Mutating a minibinder against a bacterial RidA family protein

The target was a bacterial RidA family protein with this sequence: MTEYLNPGNLSYPRFGMNPGVATKDYVFCGGMALDLETLVRKPEADTIANETKIALEEIQGILETAGCTLWDVVKTTCYLADDSYRKEFWTAYTEVFGEGPYPARTTLVVGIAGDCRVEIDAVALRPKRQG

The starting binder had this sequence: GIKEAKFKSPELKAKARKILEEFLKKHGVSPEDFKKAVREAKNYAEALKRIRALFKAKGVDDIKVNKVLQRLYRLAQADGTAQNFAGILLDILN

Folding the sequences together gives this model.
């Protein structure tokens, strides 16, 4: 059964997306520190560390509506606007995820739509019923 | 509402209780307020938000709260009950 996740009833659908989608086994979602009304980066995303935390907090909120946590994430794909952000990004990322095991992660340097410097995609494995 | 659940392993429950009780005591959050926050939540996401809010009122940031929740979650995973984590959080203190 497929569930379409939009916690807070944000304006994402007018852009042709949902913040997350849950299937039987997986939740697919992403996060970035974008203000959906102004389409610019949120002012609290002043540093790469804070931007990273905001992006992961969005993912956390989406996952929790599906009964998951960040600690169910098995894969992330991380997009950085500049390679110079990498160390600060990875430090904040690790702080948010806490202790391992960590997701499989790919980090790319690419152009990001708008003025965000960090965007993260995540796939979580839904907790299994233990028979 | 929050479905009740129980740890399968008394040993894992005891470990979880020690972790949670120490954190509650360290930051002045009563076990009763913790249980009330979870029990009264409409769903899983609200339960976690209410827990974070309890500690934020005591000056504890979400990162620190999430670290404790992670330790408890790992115990629930080892116990095979992570799919009912909100209910497990109630069980820890019973």
């Amino acid at each position: 059964m497929t569930e379409y996740l939009n916690p807070g009833n944000l304006s994402y659908p007018r852009f042709g997306m949902n913040p997350g989608v849950a299937t039987k086994d997986y939740v697919f979602c992403g996060g970035m520190a974008l203000d959906l009304e102004t389409l610019v980066r949120k002012p609290e995303a002043d540093t790469i560390a804070n931007e990273t935390k905001i992006a992961l907090e969005e993912i956390q909120g989406i996952l929790e509506t599906a009964g998951c946590t960040l600690w169910d994430v098995v894969k992330t794909t991380c997009y950085l606007a500049d390679d110079s952000y990498r160390k600060e990004f990875w430090t904040a990322y690790t702080e948010v995820f806490g202790e391992g095991p960590y997701p499989a992660r790919t980090t790319l340097v690419v152009g990001i739509a708008g003025d965000c410097r960090v965007e993260i995609d995540a796939v979580a494995l839904r907790p299994k019923r233990q028979g | 509402g929050i479905k009740e659940a129980k740890f399968k392993s008394p040993e894992l429950k005891a470990k979880a209780r020690k972790i949670l009780e120490e954190f509650l005591k360290k930051h002045g959050v009563s076990p009763e307020d913790f249980k009330k926050a979870v029990r009264e939540a409409k769903n899983y996401a609200e339960a976690l938000k209410r827990i974070r809010a309890l500690f934020k009122a005591k000056g504890v940031d979400d990162i620190k709260v999430n670290k404790v929740l992670q330790r408890l979650y790992r115990l629930a995973q080892a116990d095979g009950t992570a799919q009912n984590f909100a209910g497990i959080l109630l069980d820890i203190l019973n």

All structures and binding effects described here came from computation, and none was measured.

Our model suggested that the first mutation, Tyr44→Lys in helix 3 of the binder, greatly hindered recognition of the target. In the starting design, which served as the parent, the tyrosine lay against target Glu64, Gly67 and Thr69. The lysine candidate could not be placed reliably on the target. A flexible, charged side chain may have been a poor cover for this patch, even with an acidic residue nearby.

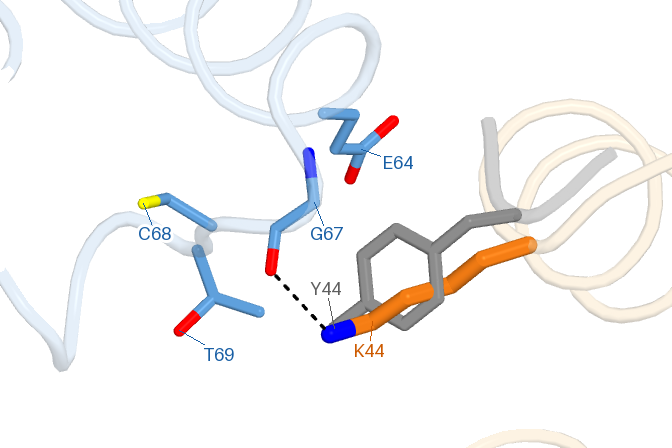
Binder Tyr44→Lys, with the old side chain in gray, the new one in orange, and target Glu64, Gly67, Cys68 and Thr69 in blue. Each close-up shows one of several predicted models, with close polar atoms joined by dashes; the text follows the consensus of the predictions, so the two can differ.

With Gln70→Val applied in helix 4, binding was expected to weaken sharply. The parent's glutamine rested against target Trp71 and Glu99 and hydrogen-bonded to the backbone of target Phe97 and Glu99. Valine is shorter and its side chain cannot form such bonds, which may explain why no dependable complex emerged.

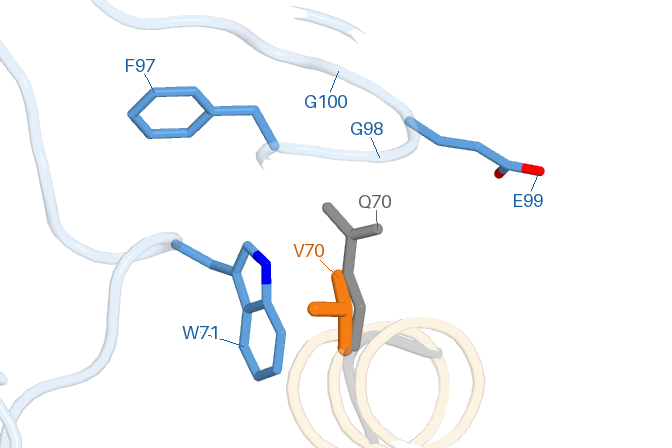
Binder Gln70→Val, overlaid on the parent's pose, with target Trp71 and Phe97 through Gly100.

As far as predicted binding went, Ala82→Met in a binder loop was about neutral. Alanine only grazed target Pro127, whereas methionine reached far enough to lean on it. The added contact brought no clear benefit, so the parent was kept.

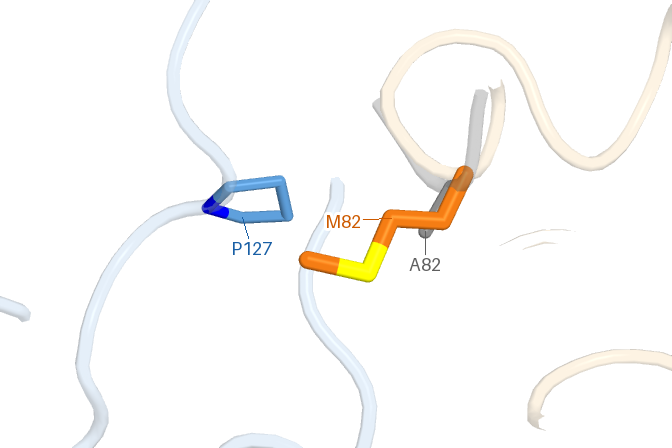
Binder Ala82→Met beside target Pro127.

The next candidate carried Arg52→Tyr in helix 3, and the computed outcome was a steep decline in binding. Arginine had formed a salt bridge with target Glu64, and with tyrosine the binder's position became uncertain. An uncharged ring probably could not stand in for that pairing of opposite charges.

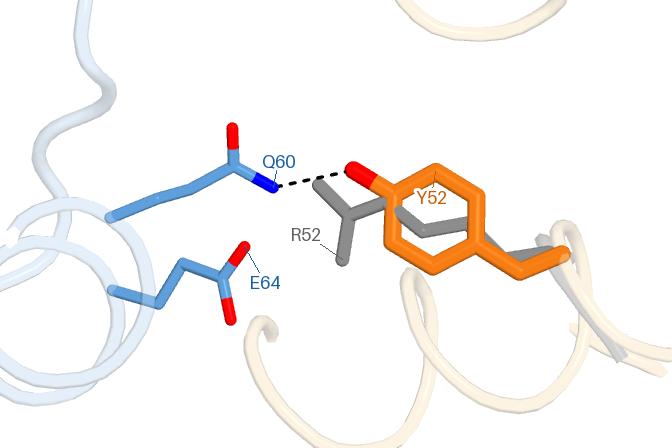
Binder Arg52→Tyr with target Gln60 and Glu64.

The model indicated that Ala45→Lys, also in helix 3, severely impaired recognition. The alanine's methyl group sat against Glu64 and Thr65 on a target helix. No trustworthy arrangement was found for the candidate, but a plausible reading was that the closely set helices left too little room for lysine.

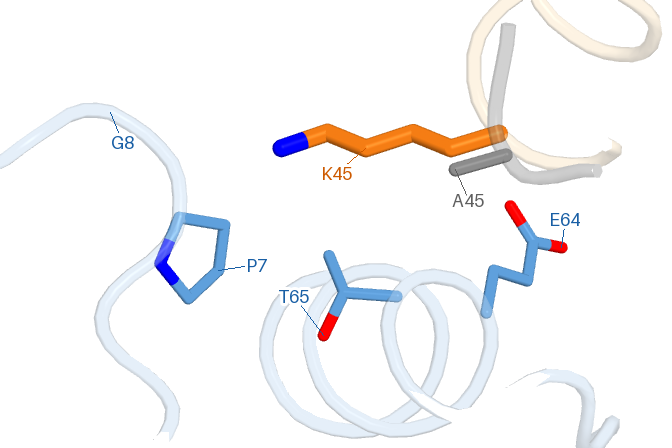
Binder Ala45→Lys, overlaid on the parent's pose, with target Pro7, Gly8, Glu64 and Thr65.

When Leu48→Pro was applied, the hold on the target was predicted to become far weaker. Leucine had pressed against target Glu64, while the proline candidate had no well-defined placement. Proline lacks the backbone hydrogen that helps hold a helix together, so it may have distorted binder helix 3 as well as removing a contact.

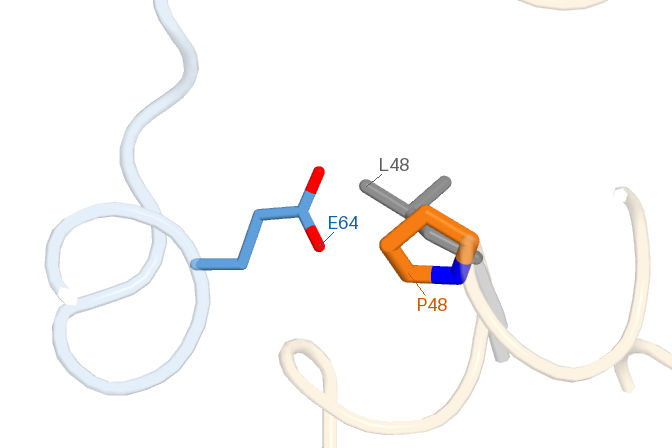
Binder Leu48→Pro, overlaid on the parent's pose, with target Glu64.

For modelled binding, Arg74→Phe in helix 4 was detrimental. The arginine had hydrogen-bonded to the backbone of target Trp71 and Pro101. A phenyl ring has no comparable donor to offer backbone oxygens, a likely reason for the loss, although the candidate's structure was too uncertain to confirm it.

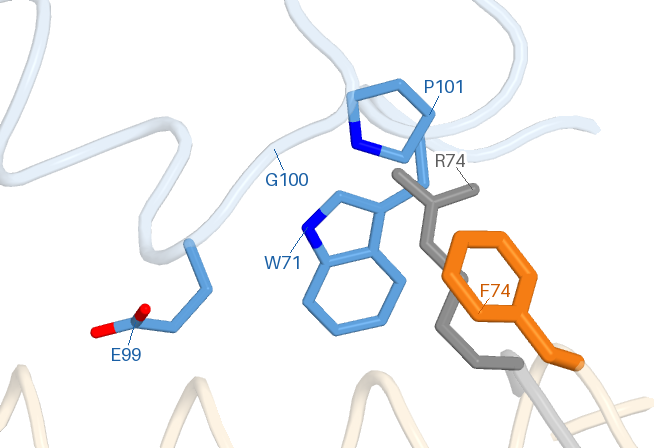
Binder Arg74→Phe with target Trp71, Glu99, Gly100 and Pro101.

Another candidate introduced Tyr44→Leu, and the predicted result was a large improvement in binding. Where tyrosine had touched target Glu64, Gly67 and Thr69, leucine settled against Gly67 alone, so the extent of contact did not explain the gain. Glycine leaves its backbone exposed, and a compact nonpolar side chain perhaps fitted there better than a bulky tyrosine or a charged lysine. This candidate became the parent.

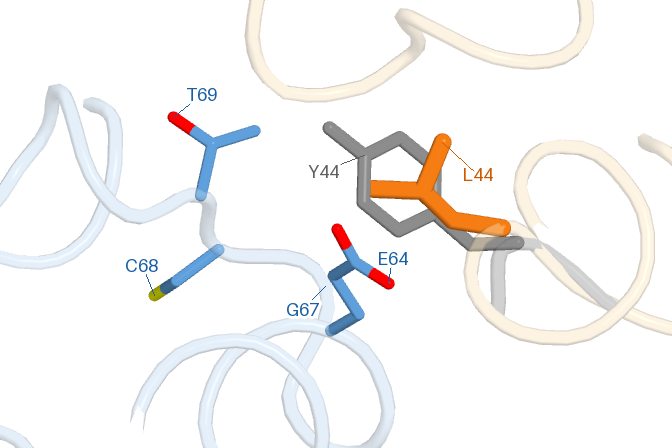
Binder Tyr44→Leu with target Glu64, Gly67, Cys68 and Thr69.

Our model suggested that Gln70→Phe strongly hindered recognition. In the new parent, the glutamine lay against target Trp71 and Gly98 and still bonded to the backbone of Phe97 and Glu99. The phenylalanine candidate could not be positioned with confidence. Taken with valine, this implied that nonpolar surface, small or large, was no substitute for those hydrogen bonds.

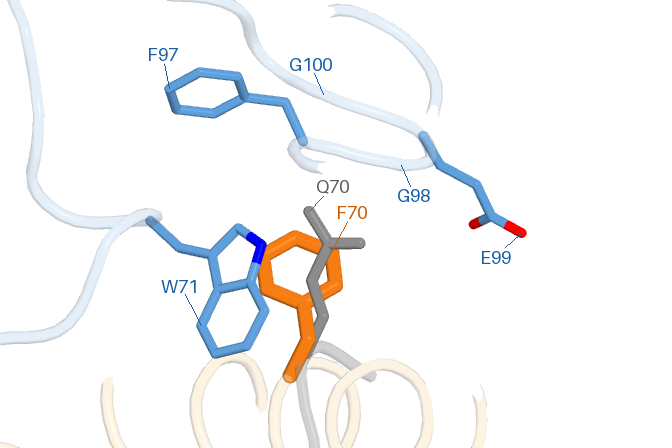
Binder Gln70→Phe with target Trp71 and Phe97 through Gly100.

With Gln70→His, binding was expected to weaken greatly. Histidine preserved the contact with target Trp71 and the bond to the Phe97 backbone, but lost the Gly98 contact and the bond to Glu99. Binder Arg74 gained packing against target Pro101, which did not compensate. Polarity alone seemed insufficient, and glutamine's reach and geometry probably mattered too.

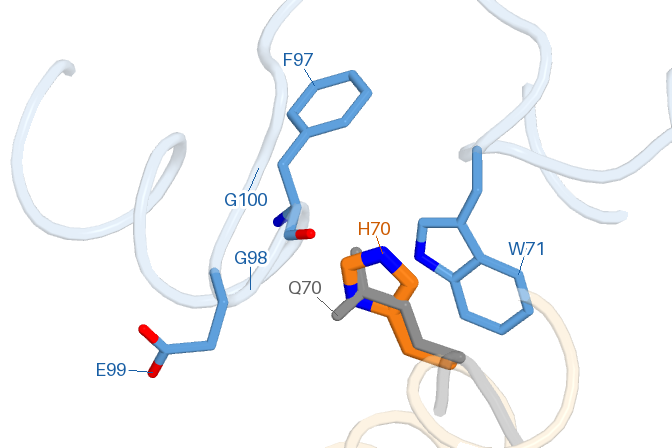
Binder Gln70→His with target Trp71 and Phe97 through Gly100.

In terms of computed binding, Tyr73→Gln in helix 4 was highly detrimental. Tyrosine had spread across target Thr69, Trp71 and Asp72 and hydrogen-bonded to Asp72. Glutamine bonded to both Thr69 and Asp72 and still touched Thr69 and Trp71, but binder Arg74 lost its bond to the target Trp71 backbone. The broad ring apparently provided packing, and perhaps support for its neighbor, that an added hydrogen bond could not replace.

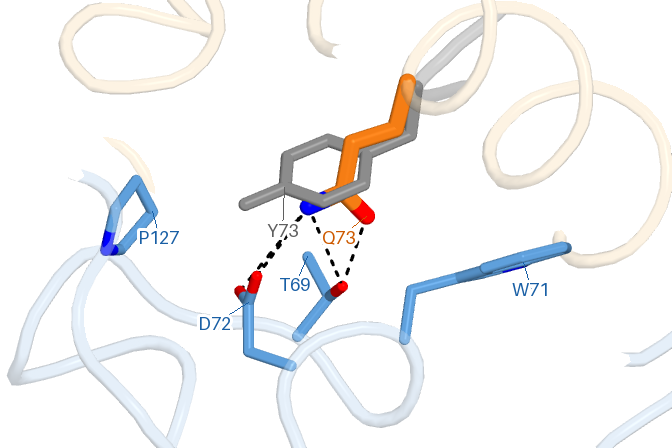
Binder Tyr73→Gln with target Thr69, Trp71, Asp72 and Pro127.

A binder loop then received Gln83→Tyr, and the predicted outcome was an improvement in binding. Glutamine had rested against target Lys128 and Arg129. Tyrosine kept both contacts, extended to Pro127 and hydrogen-bonded to Arg129. Its flat ring likely suited the proline and the long carbon stems of the basic residues, while its hydroxyl suited their polar surroundings. The mutation joined Leu44 in the parent.

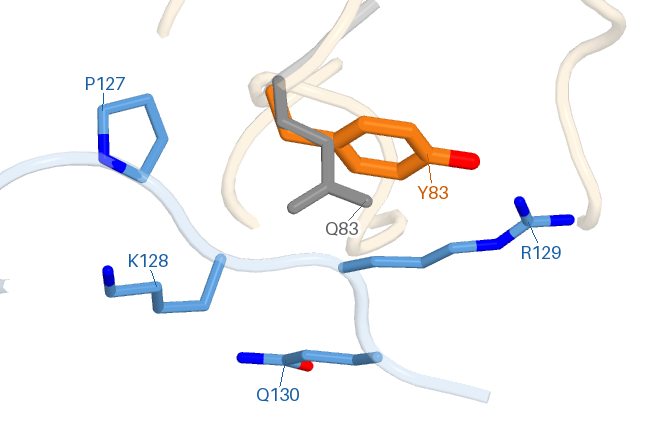
Binder Gln83→Tyr with target Pro127, Lys128, Arg129 and Gln130.

According to the model, Leu44→Lys badly hindered recognition. Leucine's close fit against target Gly67 gave way to glancing contact with Glu64 and Gly67, and no salt bridge appeared. Lysine had now fared poorly here in two backgrounds, which supported the idea that this spot preferred a nonpolar side chain.

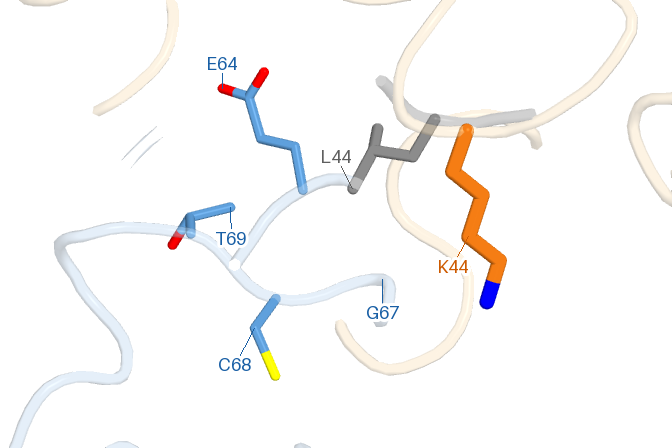
Binder Leu44→Lys with target Glu64, Gly67, Cys68 and Thr69.

When Leu48→Phe was applied, binding was predicted to weaken. The ring retained leucine's contact with target Glu64 and also reached Thr69. Elsewhere, however, binder Ile63 lost touch with target Val96, and binder Asn66 lost its hydrogen bond to target Gln60. The extra bulk may have nudged helix 4 out of place, showing why a mutation should be judged across the whole interface.

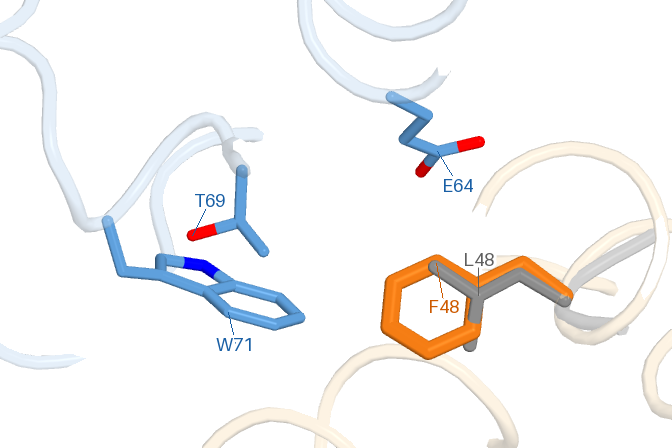
Binder Leu48→Phe with target Glu64, Thr69 and Trp71.

As for expected binding, Lys8→Arg in a binder loop was essentially neutral. Both residues hydrogen-bonded to the backbone of target Gln130, and arginine also lay against that residue. Either long, basic side chain seemed able to do the job, and the parent retained lysine.

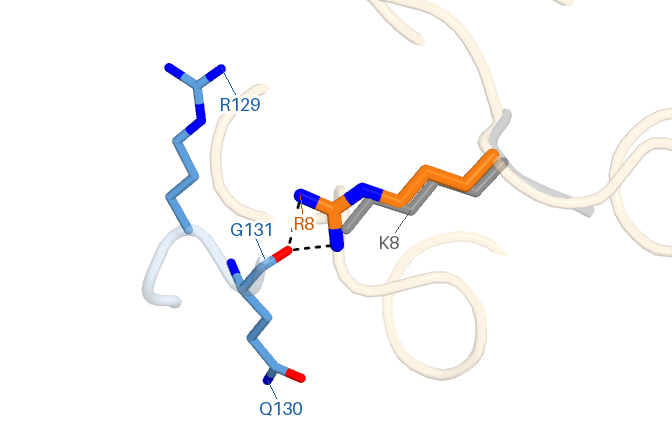
Binder Lys8→Arg with target Arg129, Gln130 and Gly131.

The mutation Val68→Pro was made in helix 4, and computed binding improved. Neither valine nor proline made lasting contact with the target, but binder Asn66 newly settled against target Trp71. Direct contacts did not explain the result, though proline may have adjusted the helix and so repositioned its neighbors. The mutation was carried forward.

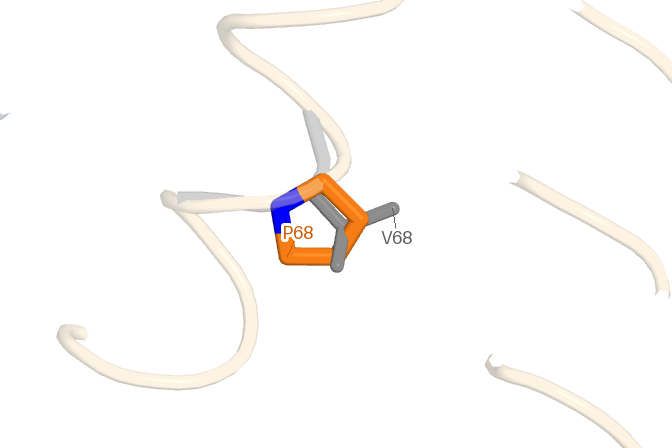
Binder Val68→Pro, with no target residue near enough to be drawn.

The best design overall combined Tyr44→Leu + Val68→Pro + Gln83→Tyr. It was predicted to bind far better than the starting design, and its interface was modelled with confidence.

Its sequence was: GIKEAKFKSPELKAKARKILEEFLKKHGVSPEDFKKAVREAKNLAEALKRIRALFKAKGVDDIKVNKPLQRLYRLAQADGTAYNFAGILLDILN

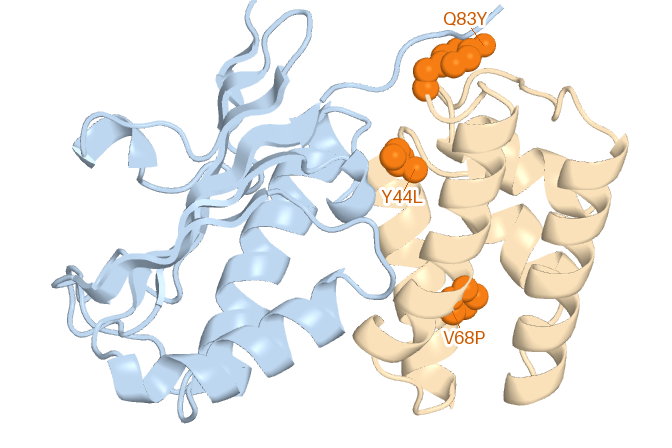
The whole final complex, with the target in pale blue, the binder in pale orange, and side chains that differ from the start as orange spheres.

Taken together, the predictions favored a binder whose helix 4 gathered around target Trp71 and hydrogen-bonded to the nearby backbone. That called for glutamine at binder position 70 to reach target Phe97 and Glu99, tyrosine at 73 to cover target Thr69, Trp71 and Asp72, and arginine at 74 to bond with target Trp71 and Pro101. Binder Ile63, Asn66 and Leu69 also lined the interface, but were never varied.

Along binder helix 3, the predictions favored a compact nonpolar leucine at 44 against target Gly67, a small alanine at 45, a medium-sized leucine at 48, and a positive arginine at 52 paired with target Glu64. In the binder's loops, tyrosine at 83 was preferred against target Pro127 through Arg129, while positions 8 and 82 were indifferent to the mutations tried.

The changes to avoid, by these predictions, were lysine at binder positions 44 or 45, proline or a bulky ring at 48, loss of the charge at 52, loss of the ring at 73, and side chains at 70 or 74 that gave up hydrogen bonds to the target backbone. Proline depended on its setting, being strongly disfavored at the contacting position 48 but favored at 68, which did not itself hold the target.